# Editing a minibinder against a Burkholderiales STAS domain-containing protein

The target is a STAS domain-containing protein from Burkholderiales.

Target sequence: MVLQDQELNLRNAVSVSEAGLRAIHAGDDIIDMTALESVDSSAVAVMLAWQRRAQATNRKLRFVGVSSSLFSLISLYGLTDFFHLSASIQAERH

Starting binder: MDEFAKLQIEAMEYEVELLKERGKSKKEIEKSLEKLFPSFKKIISEDPEALEKAYTRFMKRIRK

Folding the sequences together gives this model.
């Protein structure tokens, strides 16, 4: 799934979460976050919800296009080792 | 209940599962949740009281 949103925050977290859950249910295992320019702790909550759904159905999610600001936020919460994170989709396709 | 508050509680439930898998102690898990929840609370504008109640009940379960 390719996120079209440039922001992930309180106002759209539920909607964005539901869109990703639908993609995971449909068999998508890559979340492209390249378009995101503005994130807060809502992004972490959404990623955890997606990871939980994927794990419950034995799917491995890969989060690509993760900005340094999003990575720093994930690291602040001590969650880096729980997600498959990449700065570039090309690294995942090699 | 606020749908965002629901998402936050579900996120904390999963974080507890992940930390337990890593062998983290009850105190370490509580500390991790205490970092995450205040950030979520600052963002919520619709029903912060409902979220705080849900968080309090959740933490009581964890501390037992």
């Amino acid at each position: 799934m390719v996120l079209q949103d440039q922001e992930l925050n309180l106002r759209n977290a539920v909607s964005v979460s539901e869109a990703g859950l639908r993609a995971i249910h449909a068999g998508d295992d890559i979340i492209d976050m390249t378009a995101l320019e503005s994130v807060d702790s809502s992004a972490v909550a959404v990623m955890l919800a997606w990871q939980r759904r994927a794990q419950a159905t034995n799917r491995k999610l890969r989060f690509v296009g993760v900005s340094s600001s999003l990575f720093s936020l994930i690291s602040l919460y001590g969650l880096t080792d729980f997600f498959h994170l990449s700065a570039s989709i090309q690294a995942e396709r090699h | 209940m606020d749908e965002f508050a629901k998402l936050q509680i579900e996120a904390m439930e999963y974080e507890v599962e992940l930390l337990k898998e890593r062998g983290k102690s009850k105190k370490e898990i509580e500390k991790s949740l205490e970092k995450l929840f205040p950030s979520f609370k600052k963002i919520i504008s619709e029903d912060p009281e409902a979220l705080e109640k849900a968080y309090t009940r959740f933490m009581k379960r964890i501390r037992k």

All structures and binding effects here are computational predictions rather than laboratory measurements.

## E3→K, E10→N, K53→R

Do the binder edits E3→K, E10→N and K53→R push predicted affinity up or down?

Prediction: Down. In the starting design, our baseline, E3 rests against target V14, E10 makes a backbone hydrogen bond with target R52, and binder K53 has no lasting target contact. The candidate cannot be placed reliably, leaving the cause unclear.

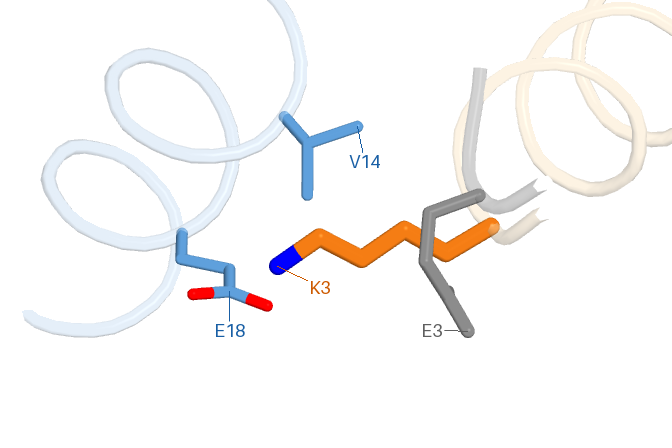
E3→K overlaid on the baseline pose near target V14 and E18, with the old side chain gray, the new orange and target residues blue. Dashes in these pictures mark polar contacts in a single prediction; only those that persist from model to model count as bonds in the text.

## Y14→Q, E15→H, S32→L

Which label fits Y14→Q, E15→H and S32→L: beneficial, detrimental or neutral?

Prediction: Detrimental. Binder Y14 covers target L48, Q51, R52 and Q55, while binder E15 meets target L79 and S32 grazes target Y77. Disturbing this patch may hurt, but the candidate's pose is too uncertain to tell.

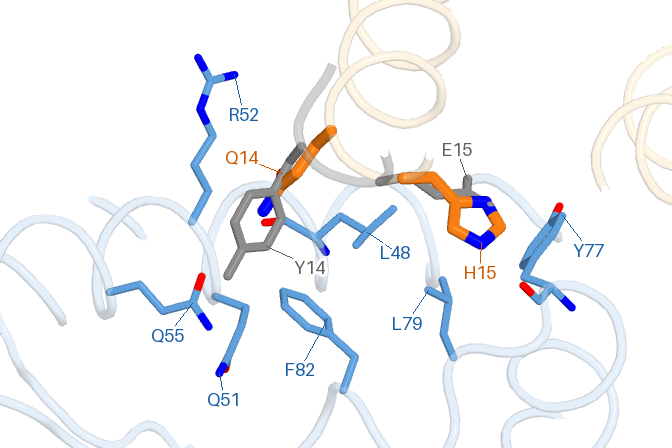
Y14→Q and E15→H beside target L48, R52, Q55 and L79.

## E3→F, L7→W, L36→F

How should E3→F, L7→W and L36→F rank against the baseline?

Prediction: Below it. Larger aromatics replace side chains touching target V14, A13, A45 and Y77, among others. Crowding is plausible, though no dependable pose confirms it.

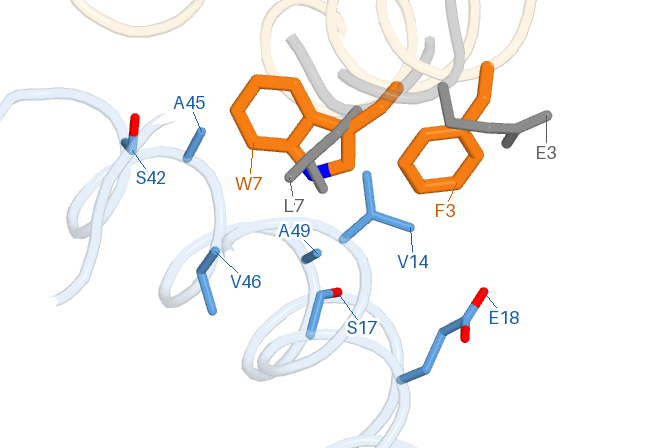
L7→W and E3→F overlaid on the baseline pose near target V14, S17 and A45.

## E15→L, R22→K, S39→D

Do E15→L, R22→K and S39→D raise or lower modelled affinity?

Prediction: They raise it greatly. Binder L15 keeps the contact with target L79, probably suiting that greasy neighbor better than a charged glutamate. Where binder S39 only brushed target S41, D39 makes a backbone hydrogen bond with it, and also packs against and hydrogen-bonds to target Y77.

Binder K22 still touches target F82 but loses the salt bridge to D81. All three edits enter the baseline, with their individual shares unknown.

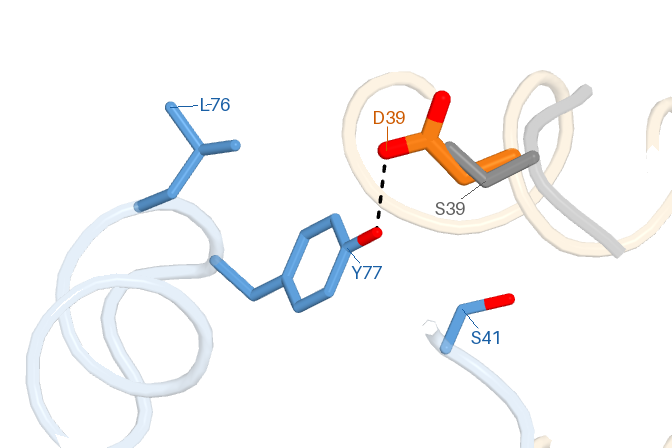
S39→D beside target S41, L76 and Y77.

## E10→A, L15→V, D39→N

Are E10→A, L15→V and D39→N beneficial, detrimental or neutral?

Prediction: Detrimental. Binder N39 keeps its bond with target S41, but both it and binder K35 let go of target Y77. Neutral asparagine may be a poorer partner for the tyrosine hydroxyl. Binder V15 adds contact with target L48, and position 10 still only grazes target R52.

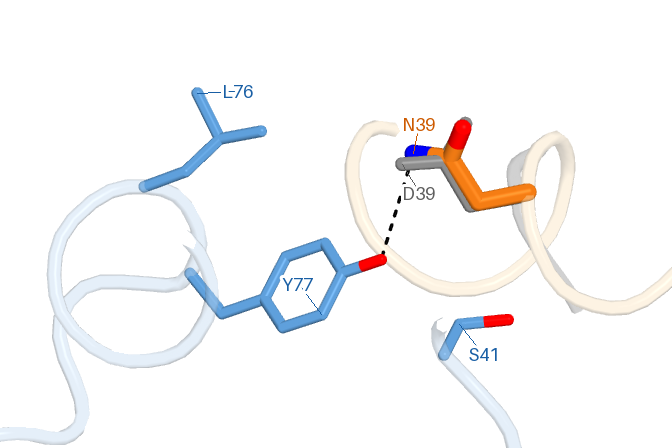
D39→N beside target S41, L76 and Y77.

## E3→K, F4→L

Where does E3→K with F4→L rank against the baseline?

Prediction: Below it. Binder K3 gains a salt bridge to target E18, but L4 holds only target L10, where phenylalanine also reached A13 and S42. Binder Y14's packing and E21's hydrogen bond with target Q55 go too. Together, these losses may outweigh the bridge.

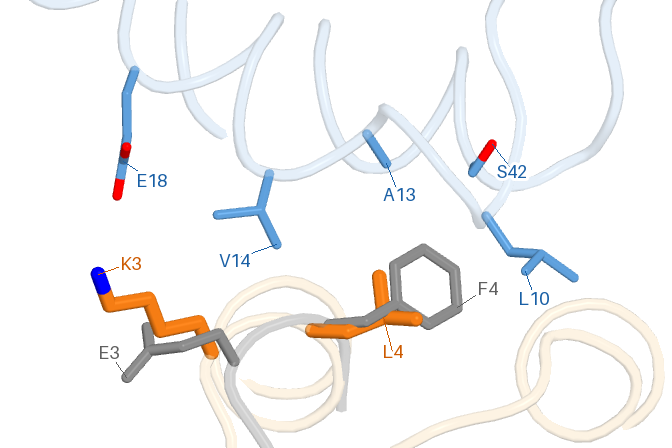
F4→L and E3→K near target L10, A13, V14 and E18.

## L7→V, E13→K

Do L7→V and E13→K move predicted affinity up or down?

Prediction: Far down. Valine shortens the side chain lying against target A13 and S17, and lysine puts a positive charge where binder E13 paired with target R52. Looser packing and repulsion are reasonable guesses, but no reliable pose emerges.

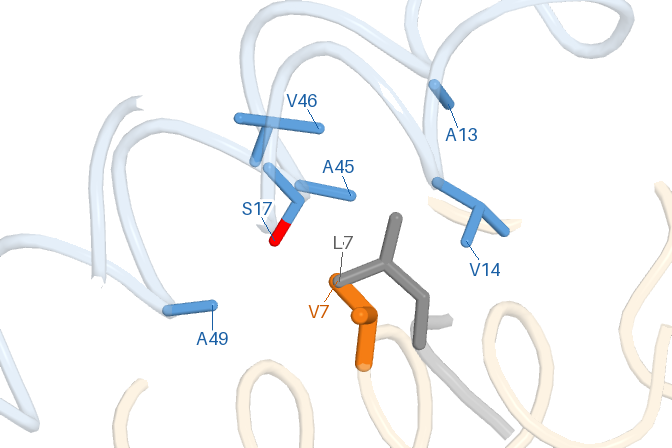
L7→V near target A13, S17 and A45.

## Y14→T, L19→Q, S32→N

Would you call Y14→T, L19→Q and S32→N beneficial, detrimental or neutral?

Prediction: Beneficial. Binder T14 gives up target Q51 and Q55 but keeps L48 and hydrogen-bonds to R52. Binder Q19 stays against target F82 and adds a hydrogen bond to the G78 backbone, which leucine's side chain cannot make. Binder N32 gains packing with target Y77. Well-placed polar groups may more than repay the lost bulk, and all three edits carry forward.

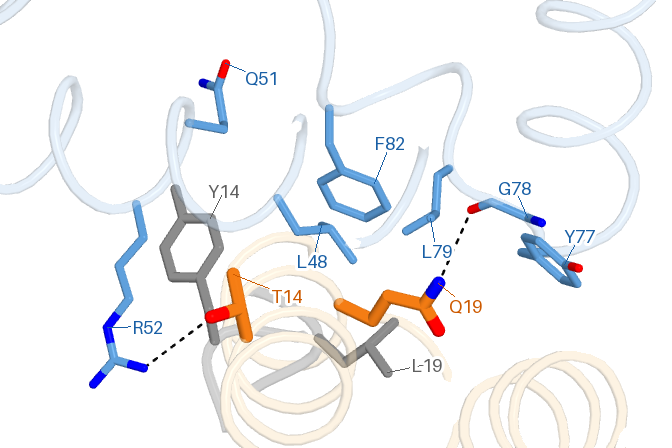
Y14→T and L19→Q near target L48, R52, G78 and F82.

## E10→Y, E21→L, N32→Q

How do E10→Y, E21→L and N32→Q compare with the baseline?

Prediction: Far below it. Leucine cannot reproduce binder E21's hydrogen bond to target Q55, and the other edits add bulk near target R52 and Y77. Without a trustworthy pose, the cause stays open.

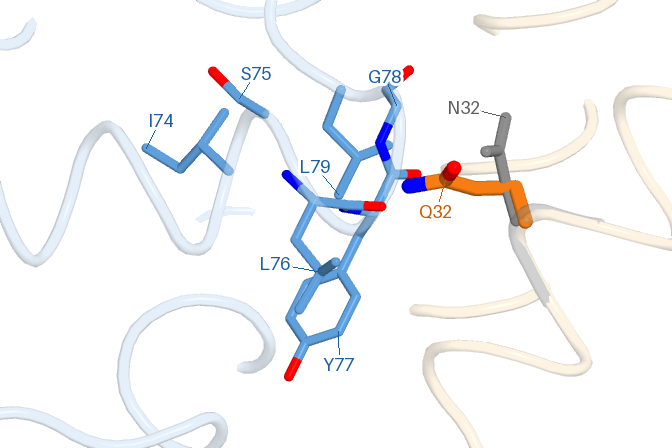
N32→Q overlaid on the baseline pose near target L76, Y77 and G78.

## K24→Y, T56→N

Do K24→Y and T56→N send computed affinity up or down?

Prediction: Up. In a binder loop, Y24 trades lysine's salt bridge with target D81 for hydrogen bonds to D81 and the G78 backbone, plus packing against F82. Its ring and hydroxyl seem suited to this mixed surface. Binder position 56 stays off the interface, though neither edit is tested alone. Both are kept.

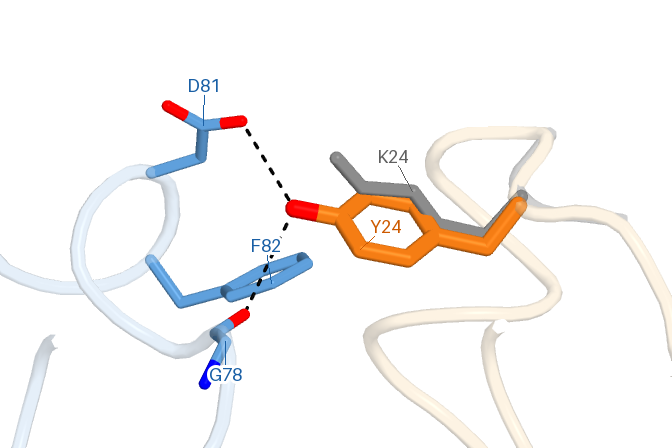
K24→Y beside target G78, D81 and F82.

## D2→S, E3→K, E10→N

Which describes D2→S, E3→K and E10→N: beneficial, detrimental or neutral?

Prediction: Strongly beneficial. Binder K3 keeps target V14 and adds a salt bridge to E18. Binder position 10, previously unengaged, hydrogen-bonds to target R52, while position 2 remains free. All three join the baseline. K3 and N10 both appeared in losing candidates earlier, so the surrounding sequence seems to matter.

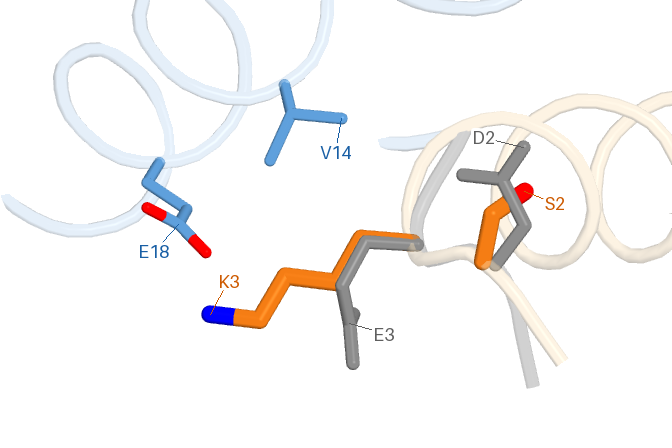
E3→K and D2→S with target V14 and E18.

## F4→L, E17→D, S45→G

How should F4→L, E17→D and S45→G rank against the baseline?

Prediction: Far below it. Binder L4 swaps target A13 for V14, and binder G45 loses a faint touch on target L10. Target R52 loses its bonds to binder positions 10, 13 and 17, a plausible source of the drop.

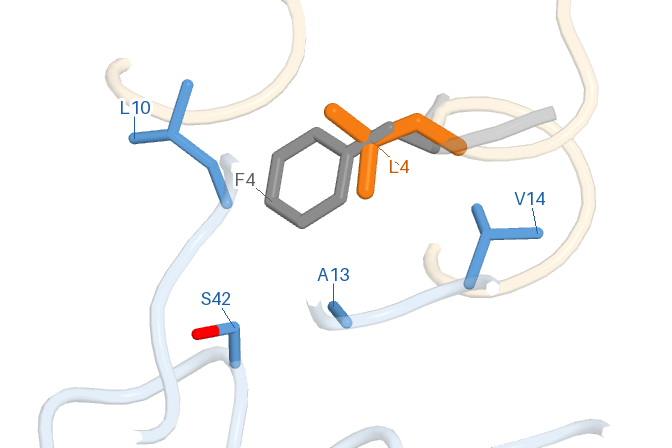
F4→L near target L10, A13 and V14.

## F4→L, E17→D, I43→V

Do F4→L, E17→D and I43→V push expected affinity up or down?

Prediction: Down. Binder L4 loses target A13, D17 loses the salt bridge to target R52, and V43 only skims the surface where isoleucine pressed against target S42. Each side chain is smaller, which suggests insufficient reach.

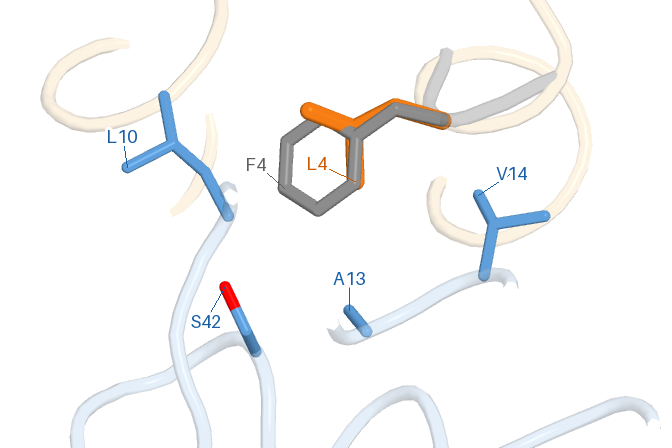
F4→L near target L10, A13 and S42.

## F4→L, Q8→M, P48→T

Are F4→L, Q8→M and P48→T beneficial, detrimental or neutral?

Prediction: Roughly neutral, so the baseline stays. Binder L4 again loses target A13, M8 now brushes target S42, and binder position 48 remains uninvolved. Elsewhere, hydrogen bonds with target R52 and S41 are lost, perhaps offset by new contacts with target S17, G78 and L10. Leucine at position 4 can evidently be tolerated.

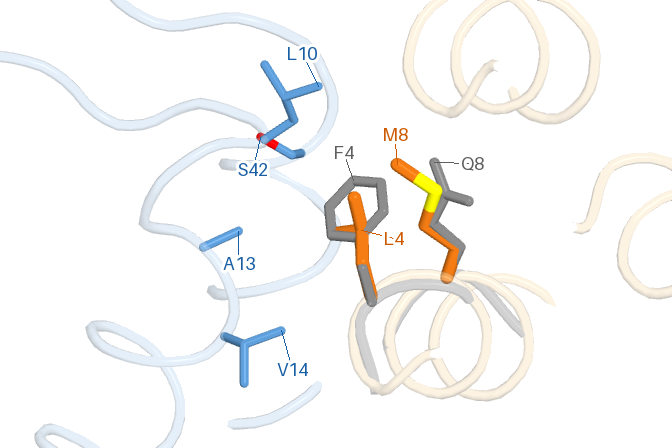
F4→L and Q8→M near target L10, A13 and S42.

## N10→A, E17→D, E46→G

Where do N10→A, E17→D and E46→G stand against the baseline?

Prediction: Far below it. Binder A10 loses the hydrogen bond to target R52, although D17 keeps its salt bridge this time. Binder Q19 and D39 lose backbone hydrogen bonds with target Y77 and S41, respectively. Binder position 46 has no steady contact either way, but glycine might loosen its loop.

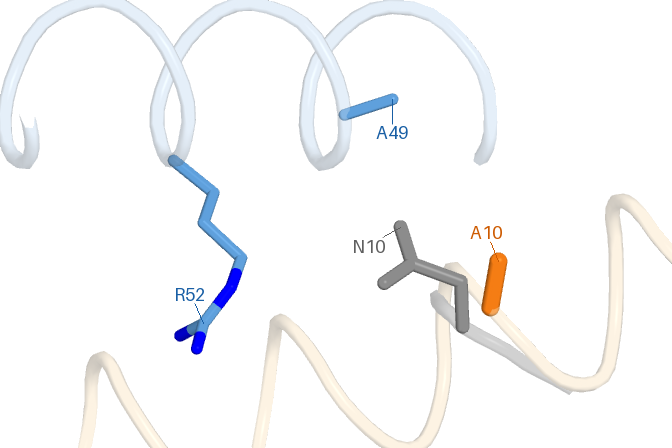
N10→A beside target A49 and R52.

## F4→L, N10→S, E17→D

Do F4→L, N10→S and E17→D raise or lower predicted affinity?

Prediction: They lower it. Binder S10 preserves the hydrogen bond to target R52, but D17 drops its salt bridge and L4 loses target A13. Every candidate carrying E17→D falls behind, hinting that the longer glutamate fits better, though that edit is never isolated.

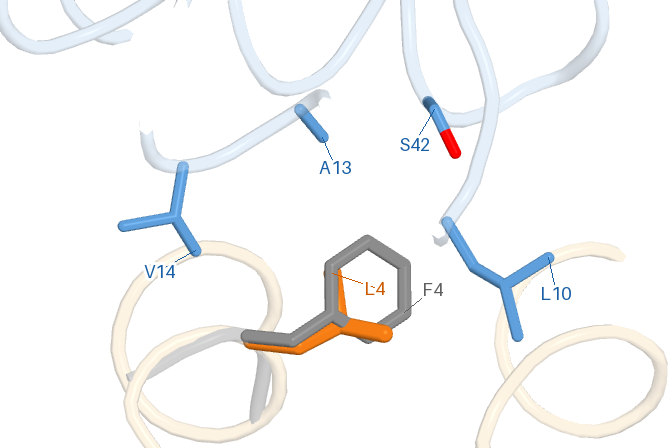
F4→L with target L10, A13, V14 and S42.

## L7→D, K22→R, D39→E

Which label suits L7→D, K22→R and D39→E: beneficial, detrimental or neutral?

Prediction: Strongly detrimental. Binder D7 puts a charge where leucine met the nonpolar target A13 and A45, and E39 lengthens a side chain bonded to target Y77. Binder R22 restores the starting residue beside target F82. Burying a charge is probably costly, but the pose is too uncertain to check.

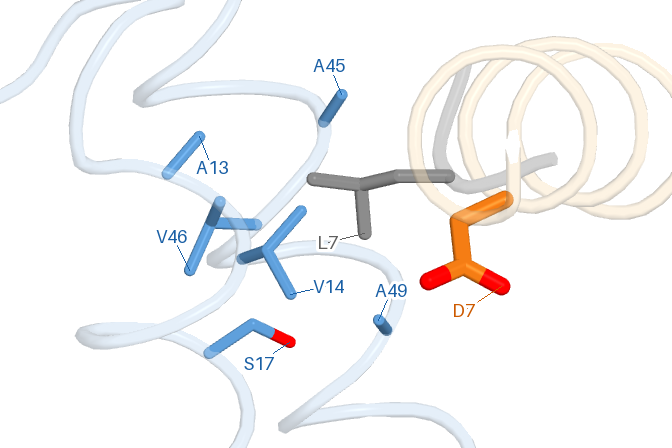
L7→D near target A13, S17 and A45.

## F4→E, T14→Q, D39→N

How should F4→E, T14→Q and D39→N rank against the baseline?

Prediction: Far below it. Binder E4 leaves target L10 and A13 for V14, and binder N39 loses target S41 and Y77. Binder Q14 bonds to the backbone of target L48, but positions 10 and 14 stop hydrogen-bonding to target R52. Weakening several patches at once likely explains the drop.

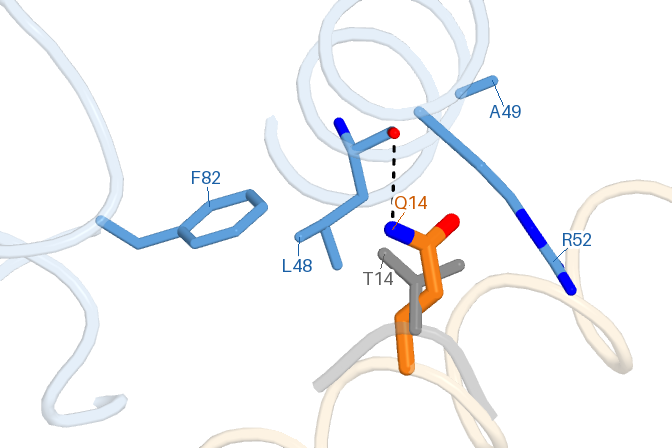
T14→Q near target L48, A49, R52 and F82.

## The resulting design

The best design carries D2→S, E3→K, E10→N, Y14→T, E15→L, L19→Q, R22→K, K24→Y, S32→N, S39→D and T56→N. It is predicted to bind far better than the start, with a confidently modelled interface.

Final binder: MSKFAKLQINAMETLVELQKEKGYSKKEIEKNLEKLFPDFKKIISEDPEALEKAYNRFMKRIRK

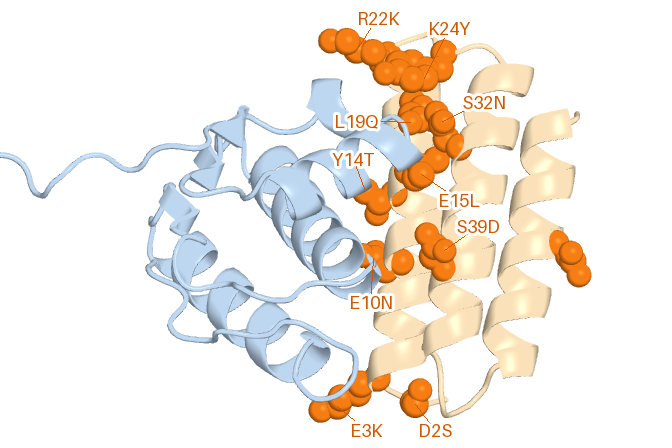
The final complex, with the target pale blue, the binder pale orange and side chains changed from the start as orange spheres.

## What this target wants from a binder

Along the binder's first helix, the predictions favor a nonpolar stripe: F4, L7, A11, L15 and L18 cover target L10, A13, A45, L48, L79 and F82. Beside it, they favor a positive K3 opposite target E18, and polar or acidic partners for target R52 in binder N10, T14, E13 and E17.

Around target Y77, G78, D81 and F82, the favored side chains both pack and hydrogen-bond, as binder Q19, Y24 and D39 do. Binder N32, K35 and L36 complete the packing around target Y77.

Because edits come in groups, the warnings are inferences. The predictions argue against resizing or charging binder L7, placing an acid at position 4, reversing the charge of E13, shortening E17, removing the hydrogen-bonding group at position 10, or replacing D39.